Q: An aspartate in one of the target's helices sits against the CDR2 loop of a nanobody. The target is a PPOX class F420-dependent oxidoreductase from Actinomycetota.

Target sequence: MSISDEKYVLITTFRKNGDAVSSPVWIAPLADGTAGFTTEDGSGKVKRIRNNPRVTLQPCSVKGTVKHGSAVVEASAAVLLGADAQPVRDAIAGKYSLMVKLFKVGELWRKIRRKPEPVVCAVVLTLG

Starting nanobody: EVQLVESGGGLVQAGGSLRLSCVASGIKLSDYYNAWYRQPPGNERDWVATISKHYADYADSVKGRFTVSRDNAKNTLYLQMNSLEPEDTATYYCWDVKHNIWGQGTLVTVSS

Predicted starting complex, target first:
């Protein structure tokens, strides 16, 4: 069973000094055998991934509590923008359609209140 | 058998230009995700540029001076480096993201 079959994984990214920073993400498999998740451009994890593409993944709860006895999976991460992020956005939408639908409603409400739209990018993961 | 090999490094005066090449063997370079990184002497590896299917993206320190490109017929990734500065001195590595394969690097030295 691939880690990309999990609903949530704890992704760990690293600062230049080696400090680990972890957060839960929605993961989806991609057609080419990689995996991915969406996030905001300019986020701390995107900045860390650009600097150091080595990451680790571990199955977790929505709150980030790792599953007891689960393995840590090594991966390499790359940030994708614009049209190149679309395959990851599509994969996430297909896997998590209800939650993505609710986020889109929130984005419409944000426009009505004249709030800035979040910049969404994608991270592609090469496992192993 | 599977490898990426960088070439084109060397000694160049500040203000000069170099073109680096990264030739893949044993795999086809991805149409989507290839990158250049560099490691200055005594420092950590830094991101330089990424090329994907529709976009190229660059570190702020190299924007306007460096151009990444790919020739799929030659299975080769390129980095054109113009207006070189001493701070660009580093070993430059290419990376194929899909297969997670790194080259061995090519040294670029920019003299003042």
């Amino acid at each position: 069973m691939s880690i990309s079959d999990e609903k949530y994984v704890l992704i760990t990214t690293f600062r230049k000094n080696g400090d680990a920073v972890s957060s839960p993400v929605w993961i989806a498999p991609l057609a080419d055998g990689t995996a991915g998740f969406t996030t905001e451009d300019g986020s701390g994890k995107v900045k860390r991934i650009r600097n150091n593409p080595r990451v680790t993944l571990q199955p977790c709860s929505v709150k980030g509590t790792v599953k007891h006895g689960s393995a840590v999976v090594e991966a390499s991460a790359a940030v994708l923008l614009g049209a190149d992020a679309q395959p990851v956005r599509d994969a996430i939408a297909g896997k998590y359609s209800l939650m993505v639908k609710l986020f889109k409603v929130g984005e419409l409400w944000r426009k009505i209140r004249r709030k800035p739209e979040p910049v969404v990018c994608a991270v592609v993961l090469t496992l192993g | 058998e599977v490898q990426l090999v960088e070439s084109g490094g060397g000694l160049v005066q500040a203000g000069g230009s170099l073109r680096l090449s990264c030739v893949a063997s044993g795999i086809k370079l991805s149409d989507y995700y290839n990158a250049w990184y560099r490691q200055p002497p005594g420092n950590e590896r830094d991101w330089v540029a990424t090329i994907s299917k529709h976009y190229a993206d660059y570190a702020d320190s190299v924007k306007g001076r460096f151009t990444v490109s790919r020739d799929n017929a030659k299975n080769t990734l390129y980095l054109q480096m113009n207006s070189l500065e001493p701070e660009d001195t580093a070993t430059y590595y290419c990376w194929d993201v899909k297969h997670n394969i790194w080259g061995q690097g090519t040294l670029v030295t920019v003299s003042s």

How do the two meet?

A: The structures and all effects on binding here are computer predictions, with no laboratory measurement behind them. Numbering runs sequentially along each chain, without an antibody scheme. That aspartate is the target's Asp84, hydrogen-bonded to the binder's Ser52, His54 and Tyr55. CDR3 lies on strands bearing the target's Ser76, Ala78 and Thr126, while the framework meets its Lys16, Arg50 and Pro53. This design is the first baseline.

Q: Round one is His54→Ser, in the binder's CDR2. What happens?

A: It ranks far lower. His54 packs against the target's Asp84 and hydrogen-bonds to it through both backbone and side chain. With serine there is no reliable model of the complex, so one can only infer that the histidine helps hold this particular design in place.

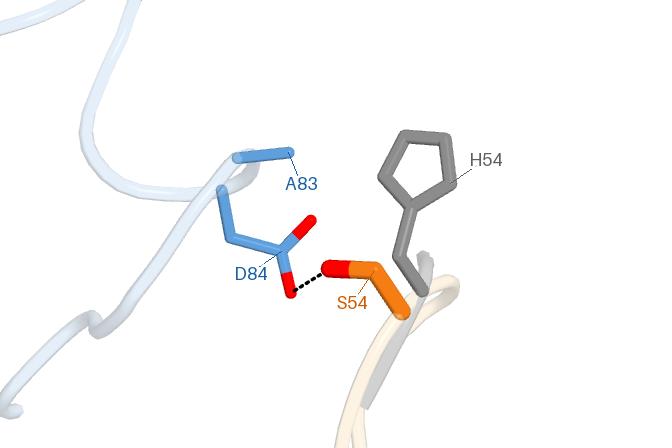
His54→Ser beside Ala83 and Asp84, with the old side chain gray, the new one orange and target residues blue. In every panel, a dashed line is a polar contact in that particular model; the discussion ignores those that don't recur across predictions.

Q: What about Ser52→Asn + Lys98→Thr?

A: The pair is predicted to impair binding greatly. In the baseline, Ser52 bonds to the target's Asp84, and Lys98 in CDR3 rests on the target's Asp32. The mutant finds no dependable placement, and the two mutations cannot be judged separately.

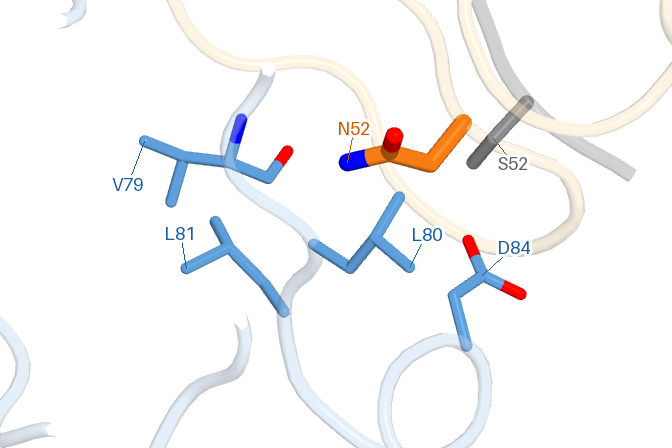
Ser52→Asn near the target's Val79, Leu80, Leu81 and Asp84.

Q: And Asp57→Glu, in CDR2?

A: The ranking is essentially unchanged, so the baseline stays. Glutamate is one carbon longer but carries the same charge, and it keeps both the salt bridge to the target's Arg50 and the packing on Leu81.

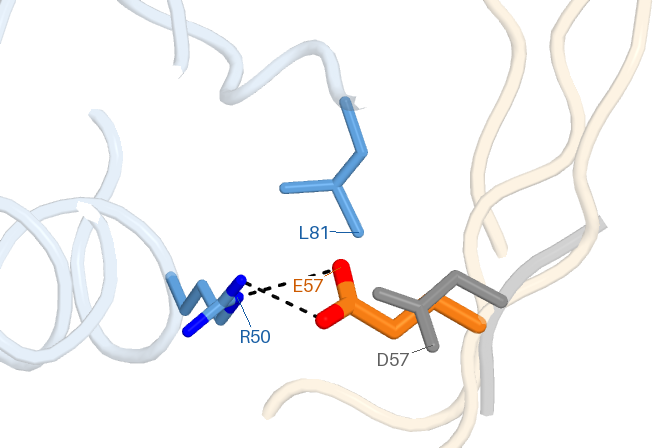
Asp57→Glu with the target's Arg50 and Leu81.

Q: How does Val97→Phe fare, in CDR3?

A: It ranks far higher and becomes the baseline. Valine packs on the target's Ala78 and makes a backbone hydrogen bond to Thr126. Phenylalanine gives up that bond but spreads across Ala77, Ala78, Val124, Leu125 and Thr126. Small alanines leave room on a strand surface, and a broad nonpolar ring plausibly fills it. The binder's framework residues Tyr37 and Trp47 also gain contact with the target's Asn51, while CDR2 rearranges some contacts around Ala83 and Asp84.

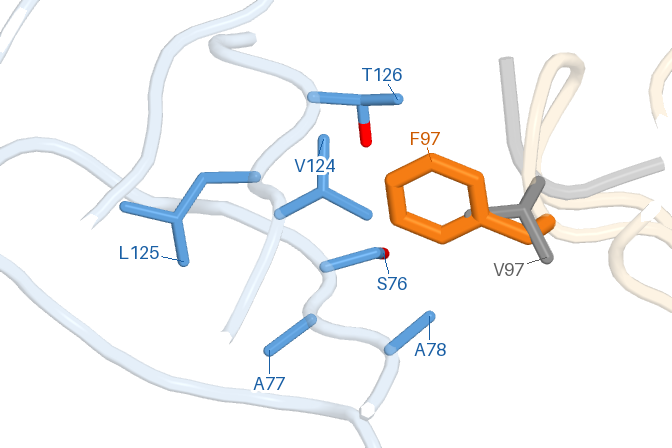
Val97→Phe over the target's Ala77, Ala78, Val124, Leu125 and Thr126.

Q: Round five combines Asp57→Glu + Phe97→Tyr + Lys98→Arg. What results?

A: A much worse ranking. Glu57 keeps the salt bridge to the target's Arg50, and Arg98 only grazes Asp32 and Thr126. Tyr97 regains the backbone bond to Thr126 but packs only on Ala78 and Val124, and the framework loses Asn51. The added hydroxyl may suit this patch poorly, though it is not tested alone.

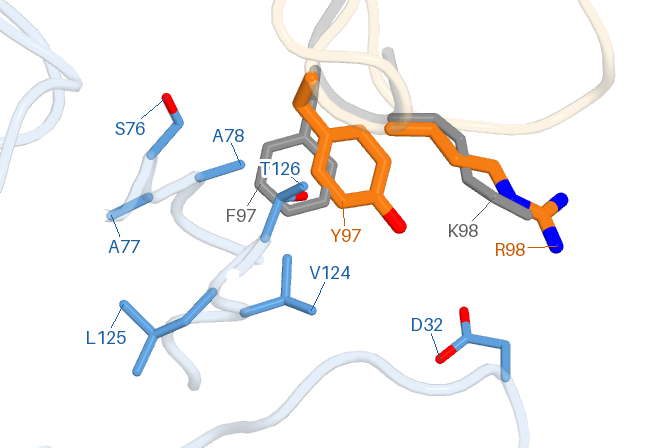
Phe97→Tyr and Lys98→Arg near the target's Asp32, Ala78, Val124 and Thr126.

Q: What comes of Ser52→Ala + His54→Ser?

A: This ranks higher, and both mutations join the baseline. Ala52 gives up a hydrogen bond to the target's Asp84, while Ser54 keeps the histidine's bonds with less bulk. The binder's Tyr55 shifts its hydrogen bonding from the backbone of the target's Ala83 to that of Val79 and Leu81, so smaller neighbours may let it settle better. His54→Ser fares badly in round one, which suggests its effect depends on Ala52, Phe97 or both.

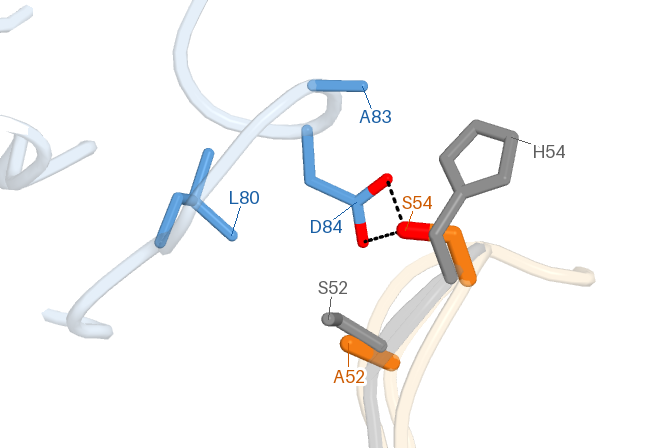
Ser52→Ala and His54→Ser beside the target's Leu80, Ala83 and Asp84.

Q: Next is Asp57→Glu + Phe97→Met + Asn100→Tyr. How does it do?

A: It ranks far below the baseline, with no trustworthy arrangement of the two chains. The mutations remove both the Phe97 ring and the amide of Asn100, which hydrogen-bonds to the target's Ser76. Either loss could matter, but there are no new contacts to settle it.

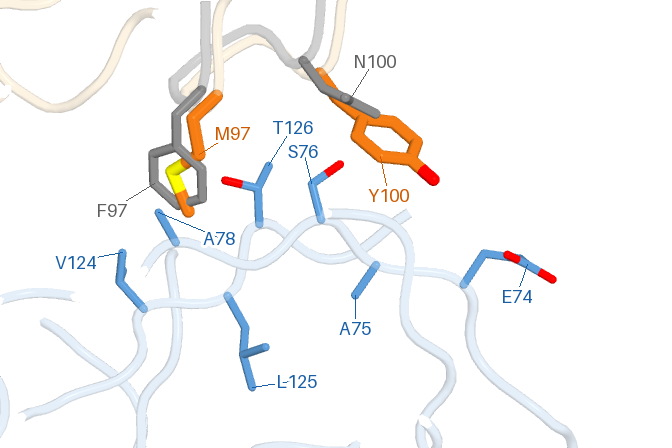
Phe97→Met and Asn100→Tyr near the target's Ser76, Ala78, Val124 and Thr126.

Q: And Asp57→Leu + Phe97→Gln?

A: Predicted binding is strongly impaired. Leu57, like the aspartate in this baseline, hardly reaches the target's Arg50. Gln97 hydrogen-bonds to Thr126 and the backbone of Ser76 and Val124, but its packing shrinks to Ala78, and the framework lets go of Asn51. Polar bonds seem a poor substitute for the ring's coverage, although Leu57 may share the blame.

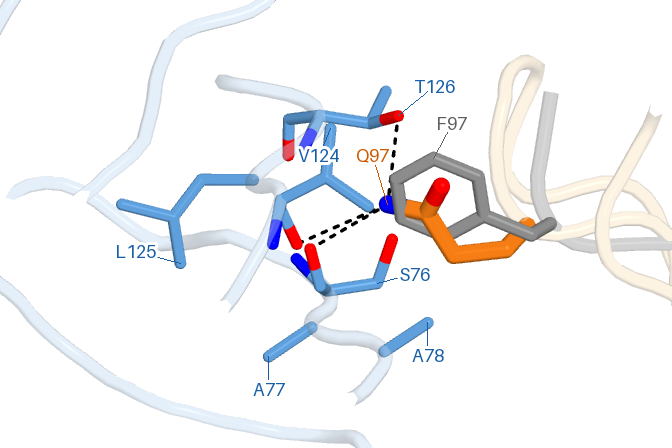
Phe97→Gln among the target's Ser76, Ala78, Val124 and Thr126.

Q: What does Lys53→Arg do, in CDR2?

A: It ranks about level, and lysine stays. Both residues bond to the target's Asp84 through their backbone, which may be why exchanging one positive side chain for another matters little.

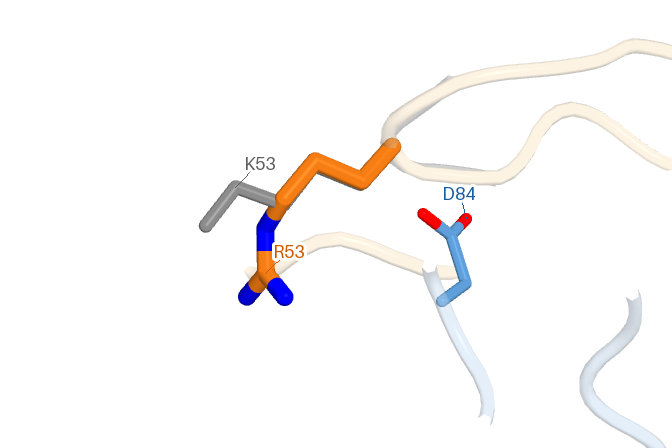
Lys53→Arg beside the target's Asp84.

Q: Round ten is Ala52→Ser + Lys53→Arg + Asp57→Glu. What is the outcome?

A: It ranks lower. Ser52 recovers its hydrogen bond to the target's Asp84, and Glu57 forms a salt bridge with Arg50, while position 53 loses its backbone bond to Asp84. Arg53 and Glu57 are each neutral alone, the latter on an earlier baseline, so Ser52 or the combination may be responsible. The contacts do not clearly explain the drop.

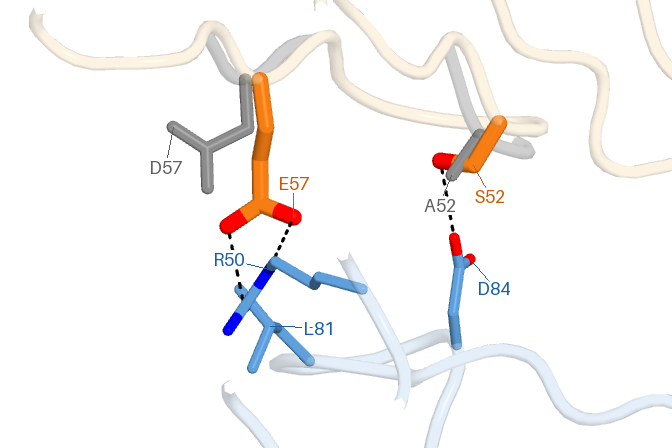
Ala52→Ser and Asp57→Glu with the target's Arg50, Leu81 and Asp84.

Q: How about Asp57→Met + Trp95→Thr?

A: The design ranks much worse and yields no credible complex. Asp57 has only glancing contacts in the baseline, whereas Trp95 in CDR3 packs on the target's Pro53. Aromatic rings stack well against proline, so losing tryptophan is a plausible cause, though not an isolated one.

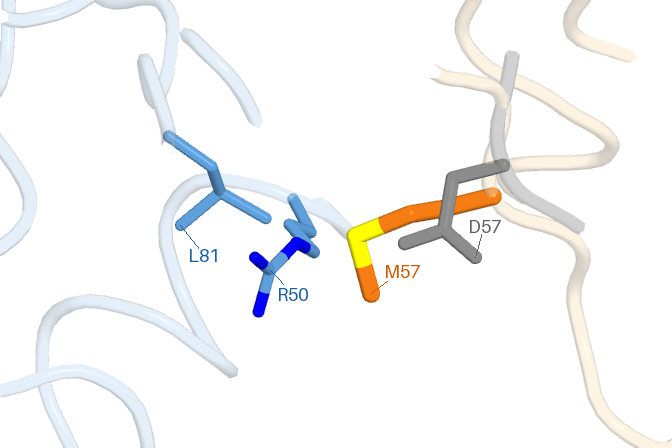
Asp57→Met near the target's Arg50 and Leu81.

Q: And Tyr33→Met, in CDR1?

A: That is predicted to impair binding. Methionine packs on the target's Ala78 and Leu80 just as tyrosine does, and the binder's Tyr32 even gains a hydrogen bond to the target's Asp32. The contacts leave the result unexplained; perhaps a rigid ring supports this surface better than a flexible chain.

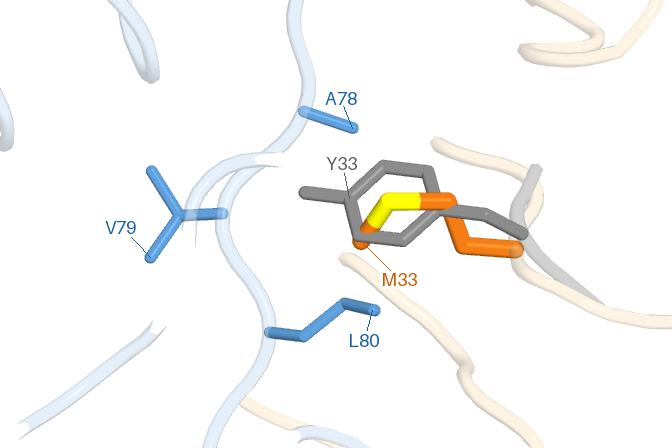
Tyr33→Met against the target's Ala78, Val79 and Leu80.

Q: What happens with Phe97→Ser?

A: It ranks far lower. Serine makes a backbone bond to the target's Thr126 but loses all the ring's packing, and the binder's Asn100 loses its bond to Ser76. As a lone mutation, this is direct support for the value of a large nonpolar side chain here.

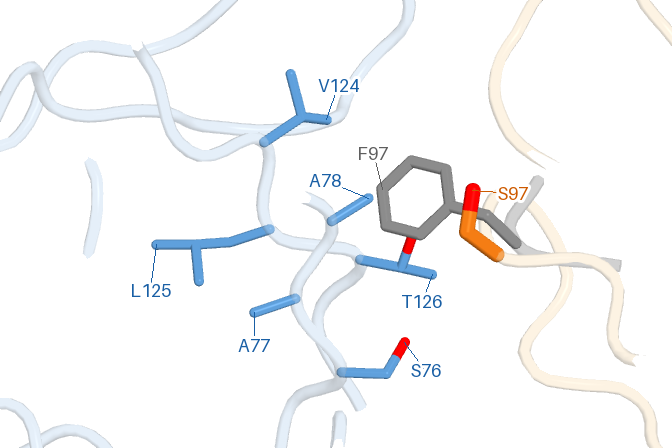
Phe97→Ser over the target's Ser76, Ala77, Ala78, Val124 and Thr126.

Q: And with Lys53→Ser + Tyr55→Glu?

A: Binding is predicted to be greatly impaired. Ser53 loses the backbone bond to the target's Asp84. Glu55 makes one of its own, but sacrifices tyrosine's packing on Leu81 and Asp84 and its bonds to the Val79 and Leu81 backbone. Removing a positive charge and adding a negative one near an aspartate probably hurts too.

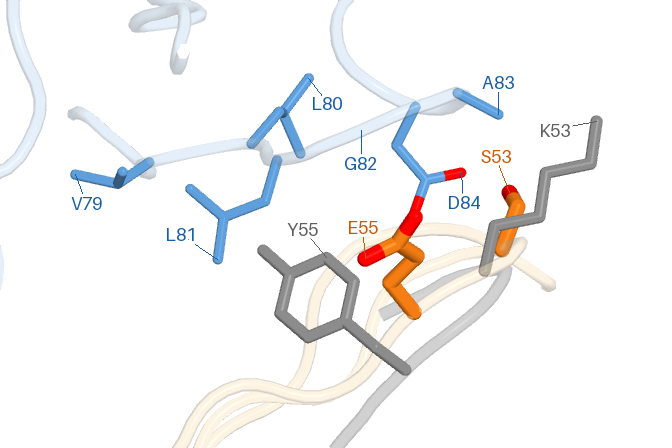
Lys53→Ser and Tyr55→Glu along the target's Val79 to Asp84.

Q: Round fifteen is Ser54→His + Phe97→Val. Where does it land?

A: Far lower than the baseline. His54 retains the bonds to the target's Asp84 and adds packing there and on Ala83. Val97 packs only on Ala78, with a backbone bond to Thr126, and the framework's Asn51 contacts vanish. This mirrors round four, so the missing ring is the likelier cause.

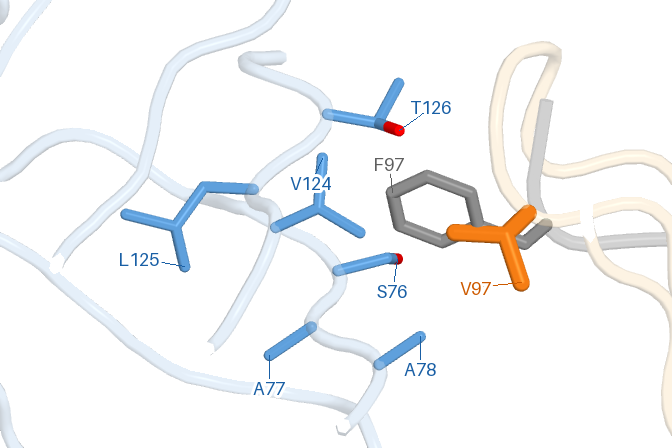
Phe97→Val over the target's Ala77, Ala78, Val124, Leu125 and Thr126.

Q: What about Tyr32→Ile + Lys53→Arg + Lys98→Arg?

A: The trio is predicted to improve binding and becomes the baseline. In CDR1, Ile32 keeps the packing on the target's Leu80 but leaves Val124, and the neighbouring Tyr33 loses Leu80. Arg53 keeps the backbone bond to Asp84. Where Lys98 merely brushes Thr126, Arg98 forms a salt bridge with the target's Asp32. That bridge could explain the gain, but Arg98 does not form it in round five, and Ile32 may contribute.

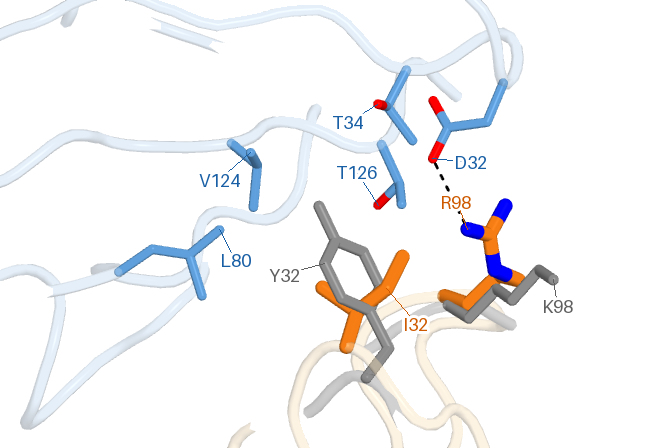
Tyr32→Ile and Lys98→Arg near the target's Asp32, Leu80, Val124 and Thr126.

Q: And Ser54→Lys?

A: The ranking holds roughly steady, so serine remains. Lysine keeps the backbone bond to the target's Asp84 and trades the side-chain bond for packing, without forming a salt bridge. The binder's Asp57 regains its bridge to Arg50, while Arg53 loses its bond to Asp84 and Tyr55 its bond to Leu81. The changes appear to cancel.

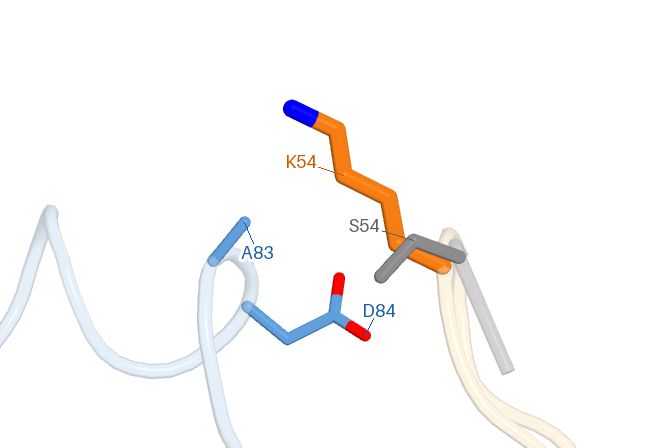
Ser54→Lys beside the target's Ala83 and Asp84.

Q: Which design is best overall?

A: The one from round sixteen, carrying Tyr32→Ile + Ser52→Ala + Lys53→Arg + His54→Ser + Val97→Phe + Lys98→Arg. It ranks far higher than the start, and its interface is predicted with confidence.

Final nanobody: EVQLVESGGGLVQAGGSLRLSCVASGIKLSDIYNAWYRQPPGNERDWVATIARSYADYADSVKGRFTVSRDNAKNTLYLQMNSLEPEDTATYYCWDFRHNIWGQGTLVTVSS

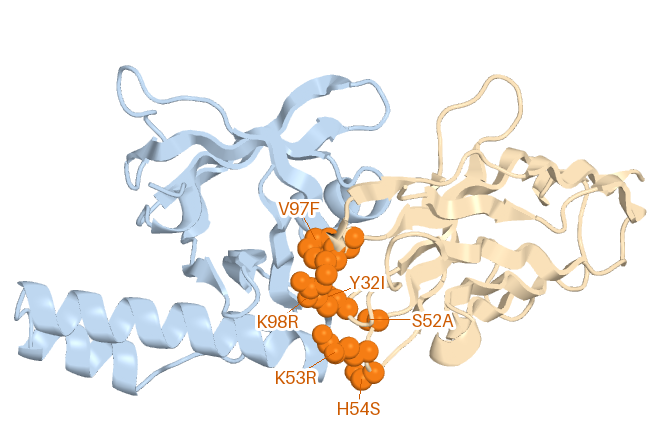
The final complex, with the target pale blue, the binder pale orange and side chains that differ from the start as orange spheres.

Q: What does this target want from a binder?

A: Most clearly, the predictions favor phenylalanine at binder position 97, covering the target's Ala77, Ala78 and Val124 to Thr126. Every design with a smaller or more polar residue there ranks far lower than its counterpart with the ring.

Around the target's Asp84, they favor backbone hydrogen bonds from CDR2, with Ala52 and Ser54 as a pair and Tyr55 reaching the Val79 and Leu81 backbone. Position 53 accepts lysine or arginine, and position 54 tolerates lysine in the final setting. Tyrosine is preferred to methionine at 33. Ile32 on the target's Leu80 and Arg98 facing its Asp32 are favored as part of a combination.

Trp95 on the target's Pro53 and Asn100 on its Ser76 look worth keeping, though neither is tested alone, as do the untested framework contacts of Tyr37, Asp46 and Trp47. The predictions discourage trading aromatic packing for polar contacts, placing an acid at 55 together with losing the positive charge at 53, and counting on a salt bridge from position 57 to Arg50 to lift a design.